The target is a DUF3301 domain-containing protein from a Cellvibrionales bacterium. Its binding site runs along a helical stretch near the N-terminus and takes in a neighboring patch of strands and loop.

Target sequence: MSLSIYHILFLSLGLLLGWYFFSELKVRELTLQAARKHCQLMQVQLLDQSVGLYRVWFKRGADKRLHWWRNYQFEFTSTGEERYQGFIIVLGNRVESIDLGVHKFPDQEN

The starting design was an 87-residue minibinder: HLLALRIRRRNREIIRYRRQQRQQRRAARAARRAARAAAAPPLPPEEILEAAEEDLIEDLNDKIEEAQDEIQEIFVEMFVRLLELAQ

Predicted starting complex, target first:
């Protein structure tokens, strides 16, 4: 049995796994940056400077292929008194939406 | 050897195409942003906020694609070099 063929296949599998791992790390980093910007846009404050993986699933994307669906959770506050949960939905390599959920708006007198 | 050259060329073509598409999307977003800023009468605040959110998501997706292209270049080169060693 040729060892070179099995070695190539095994190394290729390792490279593919590495490719996925680094891609996922970068997606997580960019998603955190987007959460900061979105909170600034909505005039709320991001509490923990991190996002956590809340839920994963497989879903069909726009190209009708099965994709890795991920729902990241972060916390924010609008008044500093309460914590609210926001969600970022990622399908495959594409962010679908950023949702802040229900929260109190800052008190605006005028 | 020929197979390795074809893989490198195809990878470079794909990445170039994606880069061109991102540049077009960024230019379109910049044009839309400038049009909103120059609007007379000024757009309602709700409409401005909604448009800014869409721009944020599009910009995020472009940055993700750019980062994944950089990663793809590295890993495709490693695969090609693995093929050259096996020959």
């Amino acid at each position: 049995m040729s060892l070179s063929i099995y070695h190539i296949l095994f190394l290729s599998l390792g490279l593919l796994l590495g490719w996925y791992f680094f891609s996922e790390l970068k997606v997580r980093e960019l998603t955190l940056q987007a959460a900061r910007k979105h909170c600034q846009l909505m005039q709320v404050q991001l509490l923990d400077q991190s996002v956590g993986l809340y839920r994963v699933w497989f879903k069909r994307g726009a190209d009708k292929r099965l994709h890795w669906w991920r729902n990241y959770q972060f916390e924010f506050t609008s008044t500093g008194e309460e914590r609210y949960q926001g969600f970022i939905i990622v399908l495959g390599n594409r962010v679908e939406s950023i949702d802040l959920g229900v929260h109190k708006f800052p008190d605006q007198e005028n | 050897h020929l197979l390795a050259l074809r893989i490198r060329r195809r990878n470079r073509e794909i990445i170039r195409y994606r880069r061109q598409q991102r540049q077009q999307r960024r230019a379109a977003r910049a044009a839309r942003r400038a049009a909103r800023a120059a609007a007379a009468p000024p757009l309602p605040p709700e409409e401005i906020l909604e448009a800014a959110e869409e721009d944020l998501i599009e910009d995020l997706n472009d940055k993700i694609e750019e980062a994944q292209d950089e990663i793809q270049e590295i890993f495709v080169e490693m695969f090609v070099r693995l093929l050259e060693l096996a020959q």

Nothing here was measured: the structures and the outcomes are all computed predictions.

The binder laid its second helix along the site, with one end near the target's His38 and Leu41, the middle near Leu30 and Val95, and the other end near Trp19 and Leu15. Each mutant was made from the best design so far, called the parent, and compared with it. Swaps always refer to binder residues, which sit on that second helix unless noted.

With A67G in place, the binder appeared to match the parent in predicted binding. Ala67 had rested against the target's Lys26, and glycine hardly reached it. That small contact probably contributed little. The parent stayed as it was.

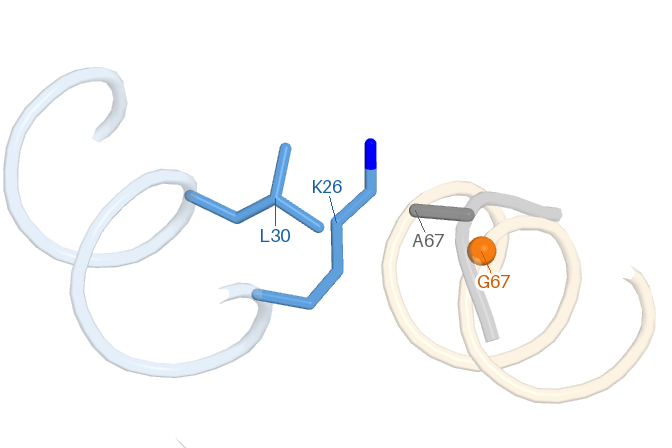
A67G beside the target's Lys26 and Leu30, with the old side chain in gray, the new one in orange and target residues in blue. Dashes in these pictures mark polar contacts in a single prediction; the text follows the consensus of the predictions, so the two can differ.

For a binder carrying K63Q, affinity was expected to hold steady. Lys63 lay on the target's Leu30, close to the like charge of Lys37. Glutamine kept the packing and removed the charge, so any repulsion was likely mild. The swap was not kept.

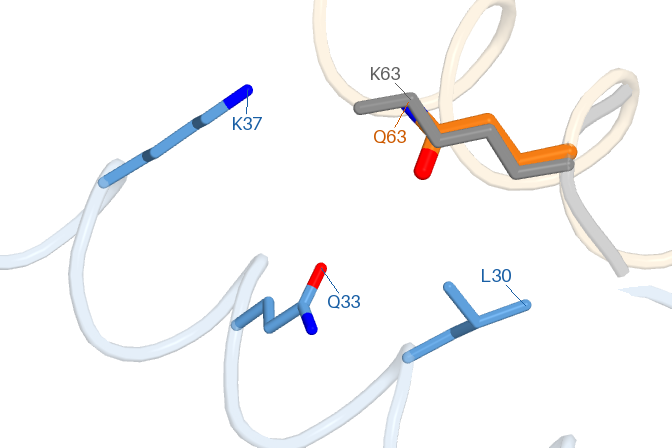
K63Q with the target's Leu30, Gln33 and Lys37.

In the model, N61S/I64M made the binder stickier toward the target. Ile64 had touched only the target's Leu30, whereas the longer, flexible methionine also reached Val27, Val90 and Asn93, bridging helix and strand. Ser61 gave up asparagine's packing on Val95 but kept the hydrogen bond to its backbone. Nearby, the binder's Asp62 gained a salt bridge to Arg94, although its Leu60 lost touch with Leu30 and Val95. Methionine's reach is an appealing explanation, but the swaps came together and neither can take the credit alone. This mutant became the parent.

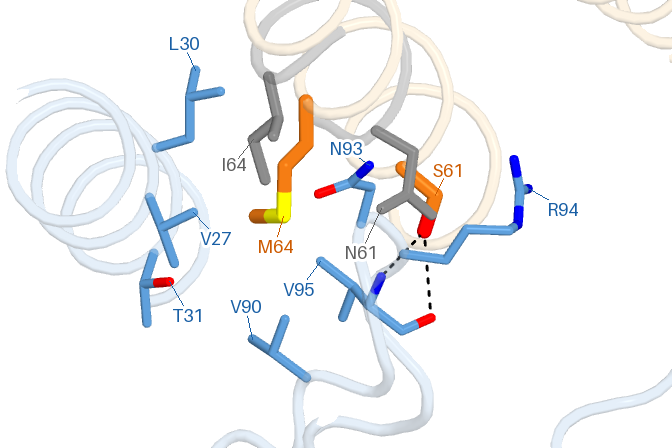
N61S/I64M among the target's Val27, Leu30, Val90, Asn93, Arg94 and Val95.

Next came Q72I, which was predicted to bind far more weakly than the parent. Gln72 had packed against the target's Trp19. The mutant could not be placed reliably on the target, so there were no new contacts to read. Isoleucine branches close to the backbone and may be a poor stand-in for a slender side chain with a polar tip. It was dropped.

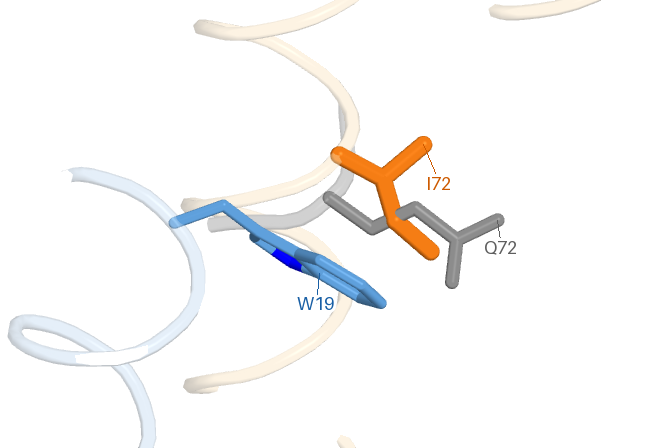
Q72I next to the target's Trp19.

When E65Q/I71Q was introduced, modelled binding weakened. Glu65 had only grazed the target's Asn93 and Arg94, while Ile71 lay against Phe22 and Lys26. Again the model settled on no trustworthy arrangement. Losing either a greasy contact or a negative charge near an arginine could have hurt, and both swaps were discarded.

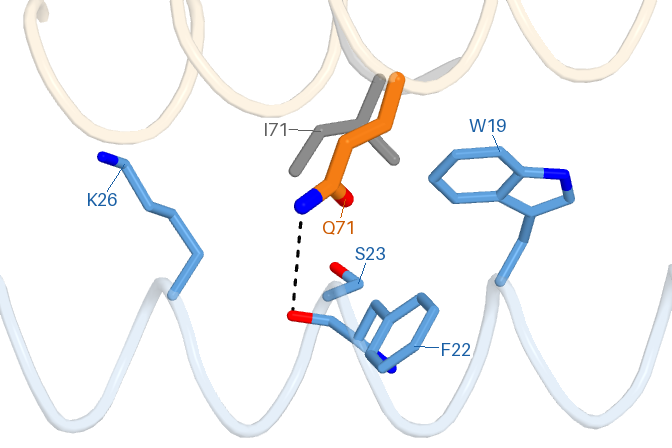
The I71Q swap with the target's Trp19, Phe22, Ser23 and Lys26.

With K63T/F75I, the binder was expected to bind far worse. Lys63 had been near the target's Lys37, and the ring of Phe75 sat over Gly18, between Trp19 and Phe22. A glycine leaves a hollow on a helix that a flat ring can fill well. The mutant's position was too uncertain to interpret. Since position 63 had tolerated glutamine, the lost ring is the likelier cause, though threonine was never tested alone. The parent was retained.

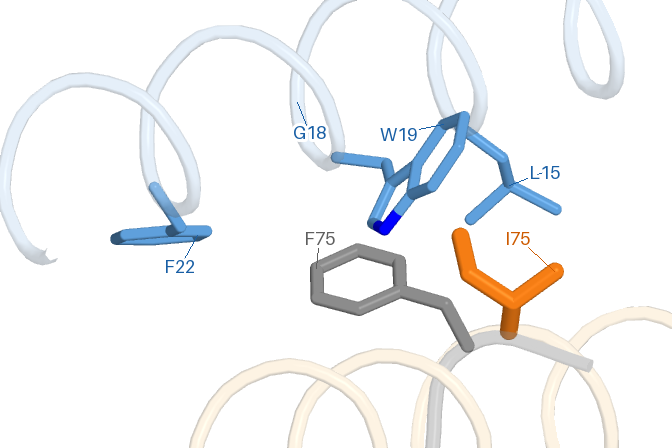
The F75I swap with the target's Leu15, Gly18, Trp19 and Phe22.

With L60I in place, the binder appeared to outbind the parent by a wide margin in the prediction. Leu60 had been packing only on the target's Ala34. Isoleucine held that contact and added Leu30, Gln33 and Val95. The two side chains are equal in size and similarly greasy, so the gain probably came from shape, with the earlier branch fitting the space between the target's helix and strand. L60I was carried forward.

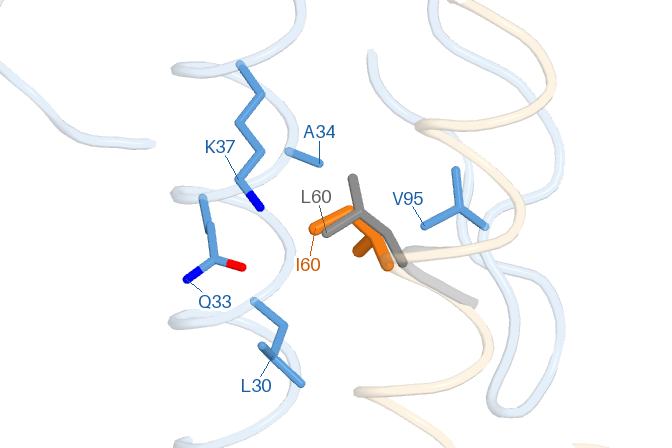
L60I with the target's Leu30, Gln33, Ala34, Lys37 and Val95.

For a binder carrying S61N/M64I, which restored the starting residues at both positions, predicted affinity fell sharply. Asn61 regained its packing on the target's Val95, but Ile64 could not reach Val27 or Val90. The binder's Ile57 also came away from Val95 and Ile98, and its Ile60 from Leu30. A new salt bridge from the binder's Asp59 to Lys37 evidently did not make up for this. Ser61 and Met64 stayed.

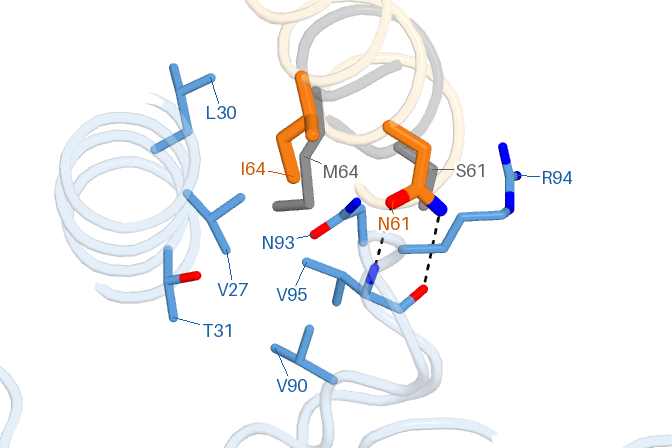
S61N/M64I among the target's Val27, Leu30, Val90, Asn93, Arg94 and Val95.

In the model, F79L left the binder about as sticky as before. Phe79 had spread over the target's Ser12, Leu15, Leu16 and Trp19, while leucine held only Leu15 and Trp19. A smaller hydrophobic side chain seemed to be enough here, but with nothing gained, the parent kept its phenylalanine.

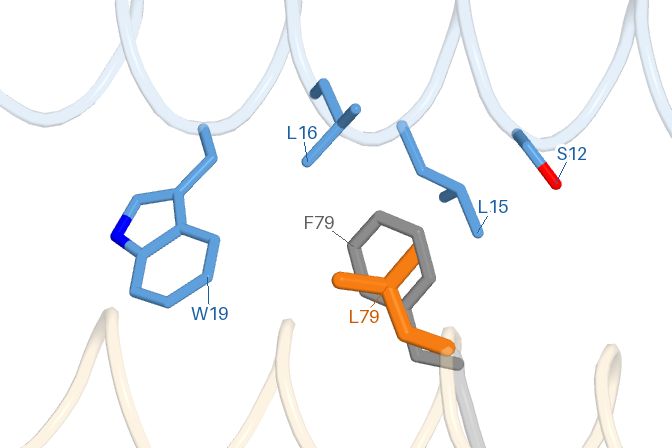
F79L with the target's Ser12, Leu15, Leu16 and Trp19.

The M64Y mutant was computed to bind far more weakly than the parent. Tyrosine kept all of methionine's partners, added the target's Thr31 and Val95, and hydrogen-bonded to Thr31. Its neighbors fared less well: the binder's Ile60 lost Leu30 and Gln33, and its Gln68 lost a hydrogen bond to the backbone of Ser23. The rigid ring may have propped the helix out of position, a reminder that more contacts at one residue need not make a better interface. It was set aside.

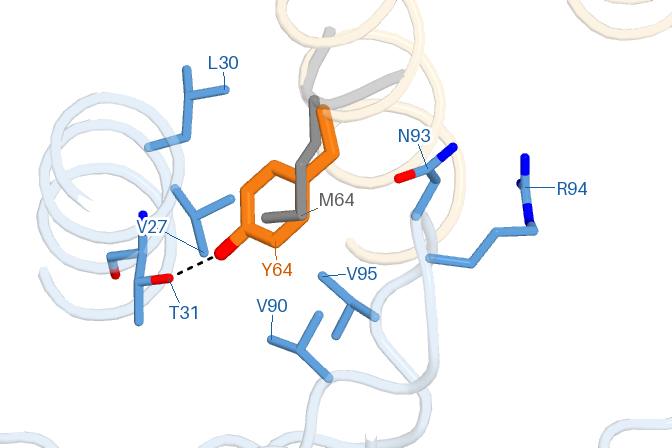
M64Y among the target's Val27, Leu30, Thr31, Val90, Asn93 and Val95.

When M64Q/A67V was introduced, predicted binding was greatly weakened. Glutamine is nearly as long as methionine, yet it kept only the target's Leu30, perhaps because its amide is unsuited to a patch lined with valines. Val67 added Leu30 to alanine's contact with Lys26, while the binder's Ile60 lost Leu30 and its Phe79 lost Ser12 and Leu15. Crowding by valine may share the blame. Neither swap was kept.

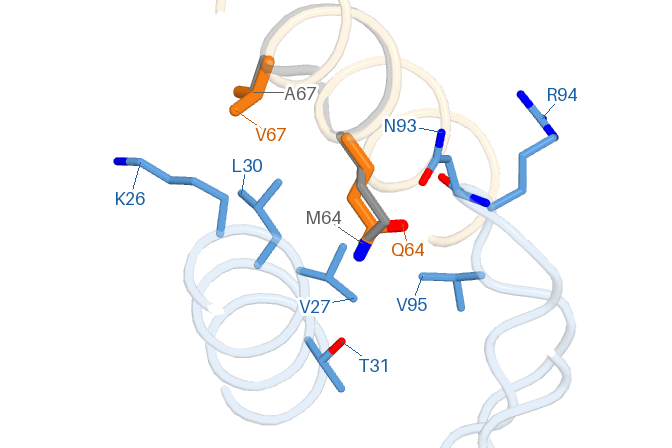
M64Q/A67V with the target's Lys26, Val27, Leu30, Asn93 and Val95.

With R25Q/F75M, the binder was expected to bind worse. Arg25, on the binder's first helix, had been close to the target's Arg94, and glutamine removed that pairing of like charges. Met75 still touched Trp19 and Phe22 but, unlike phenylalanine, missed Leu15 and Gly18. The binder's Phe79 also slipped off Ser12 and Leu16. This again suggested a preference for the ring at 75, though the swap was not isolated. The parent stood.

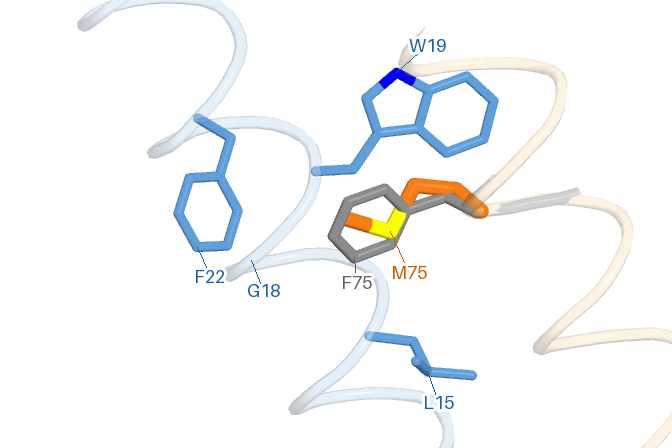
The F75M swap with the target's Leu15, Gly18, Trp19 and Phe22.

With Q72L in place, the binder appeared to underperform the parent in modelled binding. Leucine packed on the target's Trp19 as glutamine had, but the binder's Val76 and Phe79 both lost that tryptophan. As with isoleucine, a branched, greasy side chain did not suit this spot, possibly because it disturbed how its neighbors met the ring. Gln72 was kept.

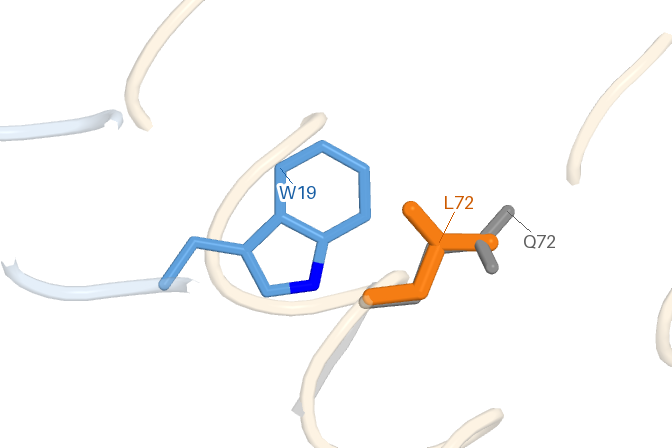
Q72L next to the target's Trp19.

For a binder carrying E53A/I60V, affinity was predicted to fall steeply. Glu53 had packed on the target's His38, which alanine scarcely reached. Valine, one carbon smaller than isoleucine, held Ala34 and Val95 but let go of Leu30 and Gln33. Farther along, the binder's Phe79 lost most of its packing. Both swaps trimmed the interface, so either could be responsible, and both were dropped.

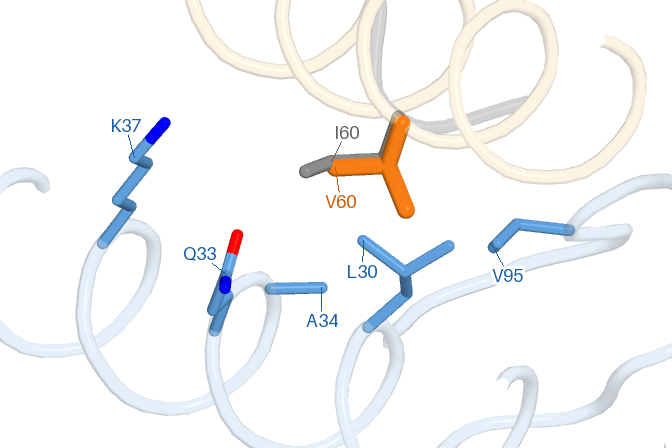
The I60V swap with the target's Leu30, Gln33, Ala34, Lys37 and Val95.

In the model, S61E/A86W made the binder less sticky. Glu61 kept serine's hydrogen bond to the backbone of the target's Val95 and added a salt bridge to Arg94. Trp86 lay on Ile8, as alanine had. These local contacts do not explain the decline, although at the far end of the helix the binder's Ala52 and Leu56 lost Leu41 and His38, respectively. The pair was not adopted.

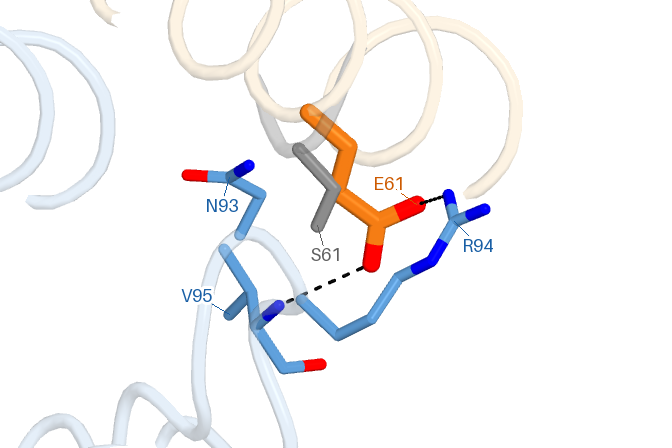
The S61E swap with the target's Asn93, Arg94 and Val95.

The E53K/A67S mutant was computed to bind more strongly than the parent. Lysine kept glutamate's contact with the target's His38 and extended to Met42, plausibly by using its long hydrocarbon stem. Ser67 rested on Lys26 much as alanine had. The binder's Leu56 picked up Leu41 and its Leu82 picked up Ile8, while its Ile71 lost Phe22. The contacts changed more at 53 than at 67, but neither swap was tried alone. This mutant became the parent.

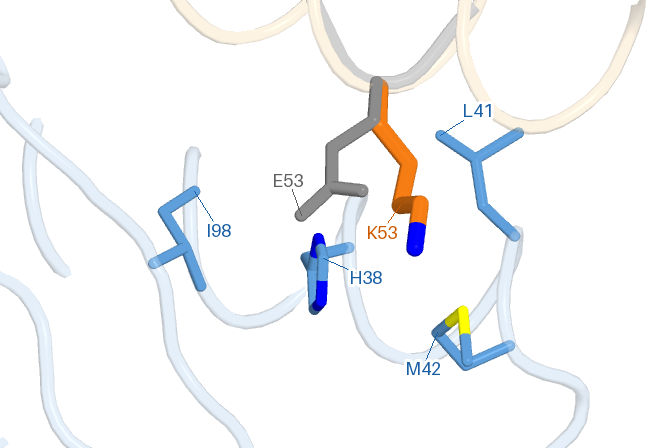
The E53K swap with the target's His38, Leu41, Met42 and Ile98.

When I60L was introduced into this parent, predicted binding weakened. Leucine touched the target's Gln33 and Ala34 but lost Leu30 and Val95, and the binder's Glu65 lost a salt bridge to Arg94. The preference for isoleucine had thus held in a different background, supporting the idea that shape mattered here. Ile60 stayed.

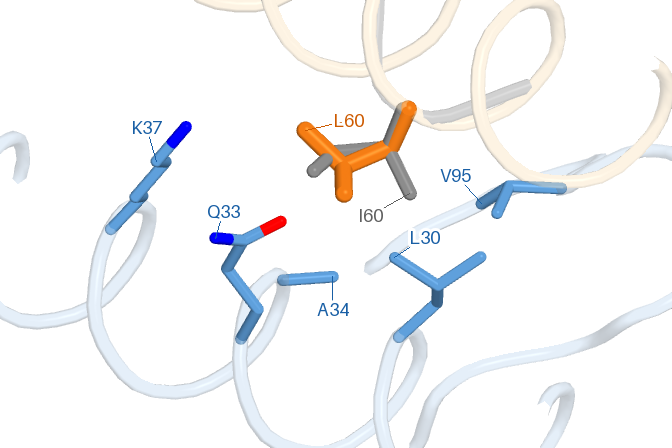
I60L with the target's Leu30, Gln33, Ala34, Lys37 and Val95.

With L85G, the binder was expected to bind about equally well. Leu85, near the binder's C-terminus, had touched Leu3 in a loop of the target, and glycine all but lost that contact. Packing at this edge of the site probably counted for little, and the swap was not kept.

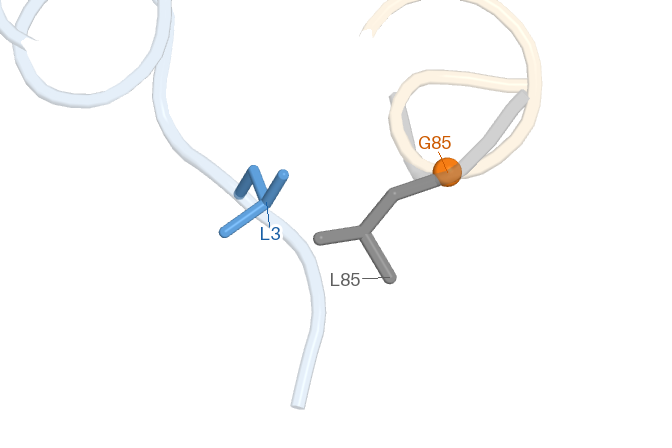
L85G beside the target's Leu3.

The best design was therefore the E53K/A67S mutant, which differed from the start by E53K/L60I/N61S/I64M/A67S. It was predicted to bind far better than the starting design, with a confidently modelled interface.

Final sequence: HLLALRIRRRNREIIRYRRQQRQQRRAARAARRAARAAAAPPLPPEEILEAAKEDLIEDISDKMEESQDEIQEIFVEMFVRLLELAQ

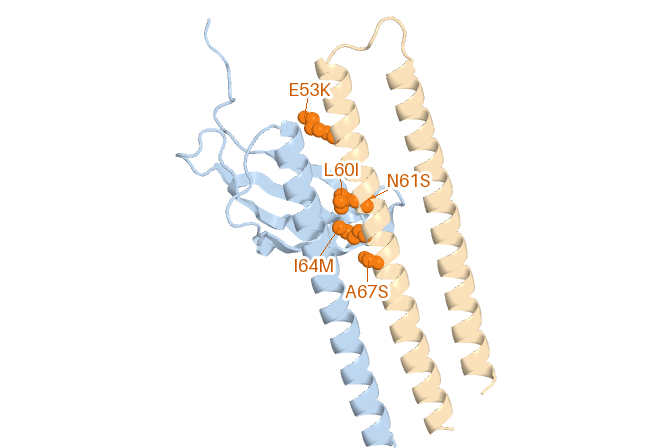
The final complex, with the target in pale blue, the binder in pale orange and the side chains that differ from the start as orange spheres.

For this target, the predictions favor a long helix whose middle fits closely between the target's helix and strands. Binder position 60 did best with isoleucine, reaching the target's Leu30, Ala34 and Val95. Position 64 did best with flexible, hydrophobic methionine against Val27, Leu30 and Val90, accompanied by serine at 61, hydrogen-bonded to the Val95 backbone. Around the target's Trp19, the predictions favor glutamine at 72 and, less certainly, phenylalanine at 75, with either phenylalanine or leucine at 79. Lysine at 53 and serine at 67 helped as a pair, while positions 63, 67 and 85 each tolerated losing a charge or a small contact.

The predictions argue against leucine at 60, tyrosine at 64 and branched hydrophobic residues at 72. From paired swaps only, they also caution against valine at 60, isoleucine or glutamine at 64, and giving up the ring at 75. Above all, they favor side chains that fit without displacing their neighbors, since an extra hydrogen bond or salt bridge did not rescue mutants that lost packing elsewhere.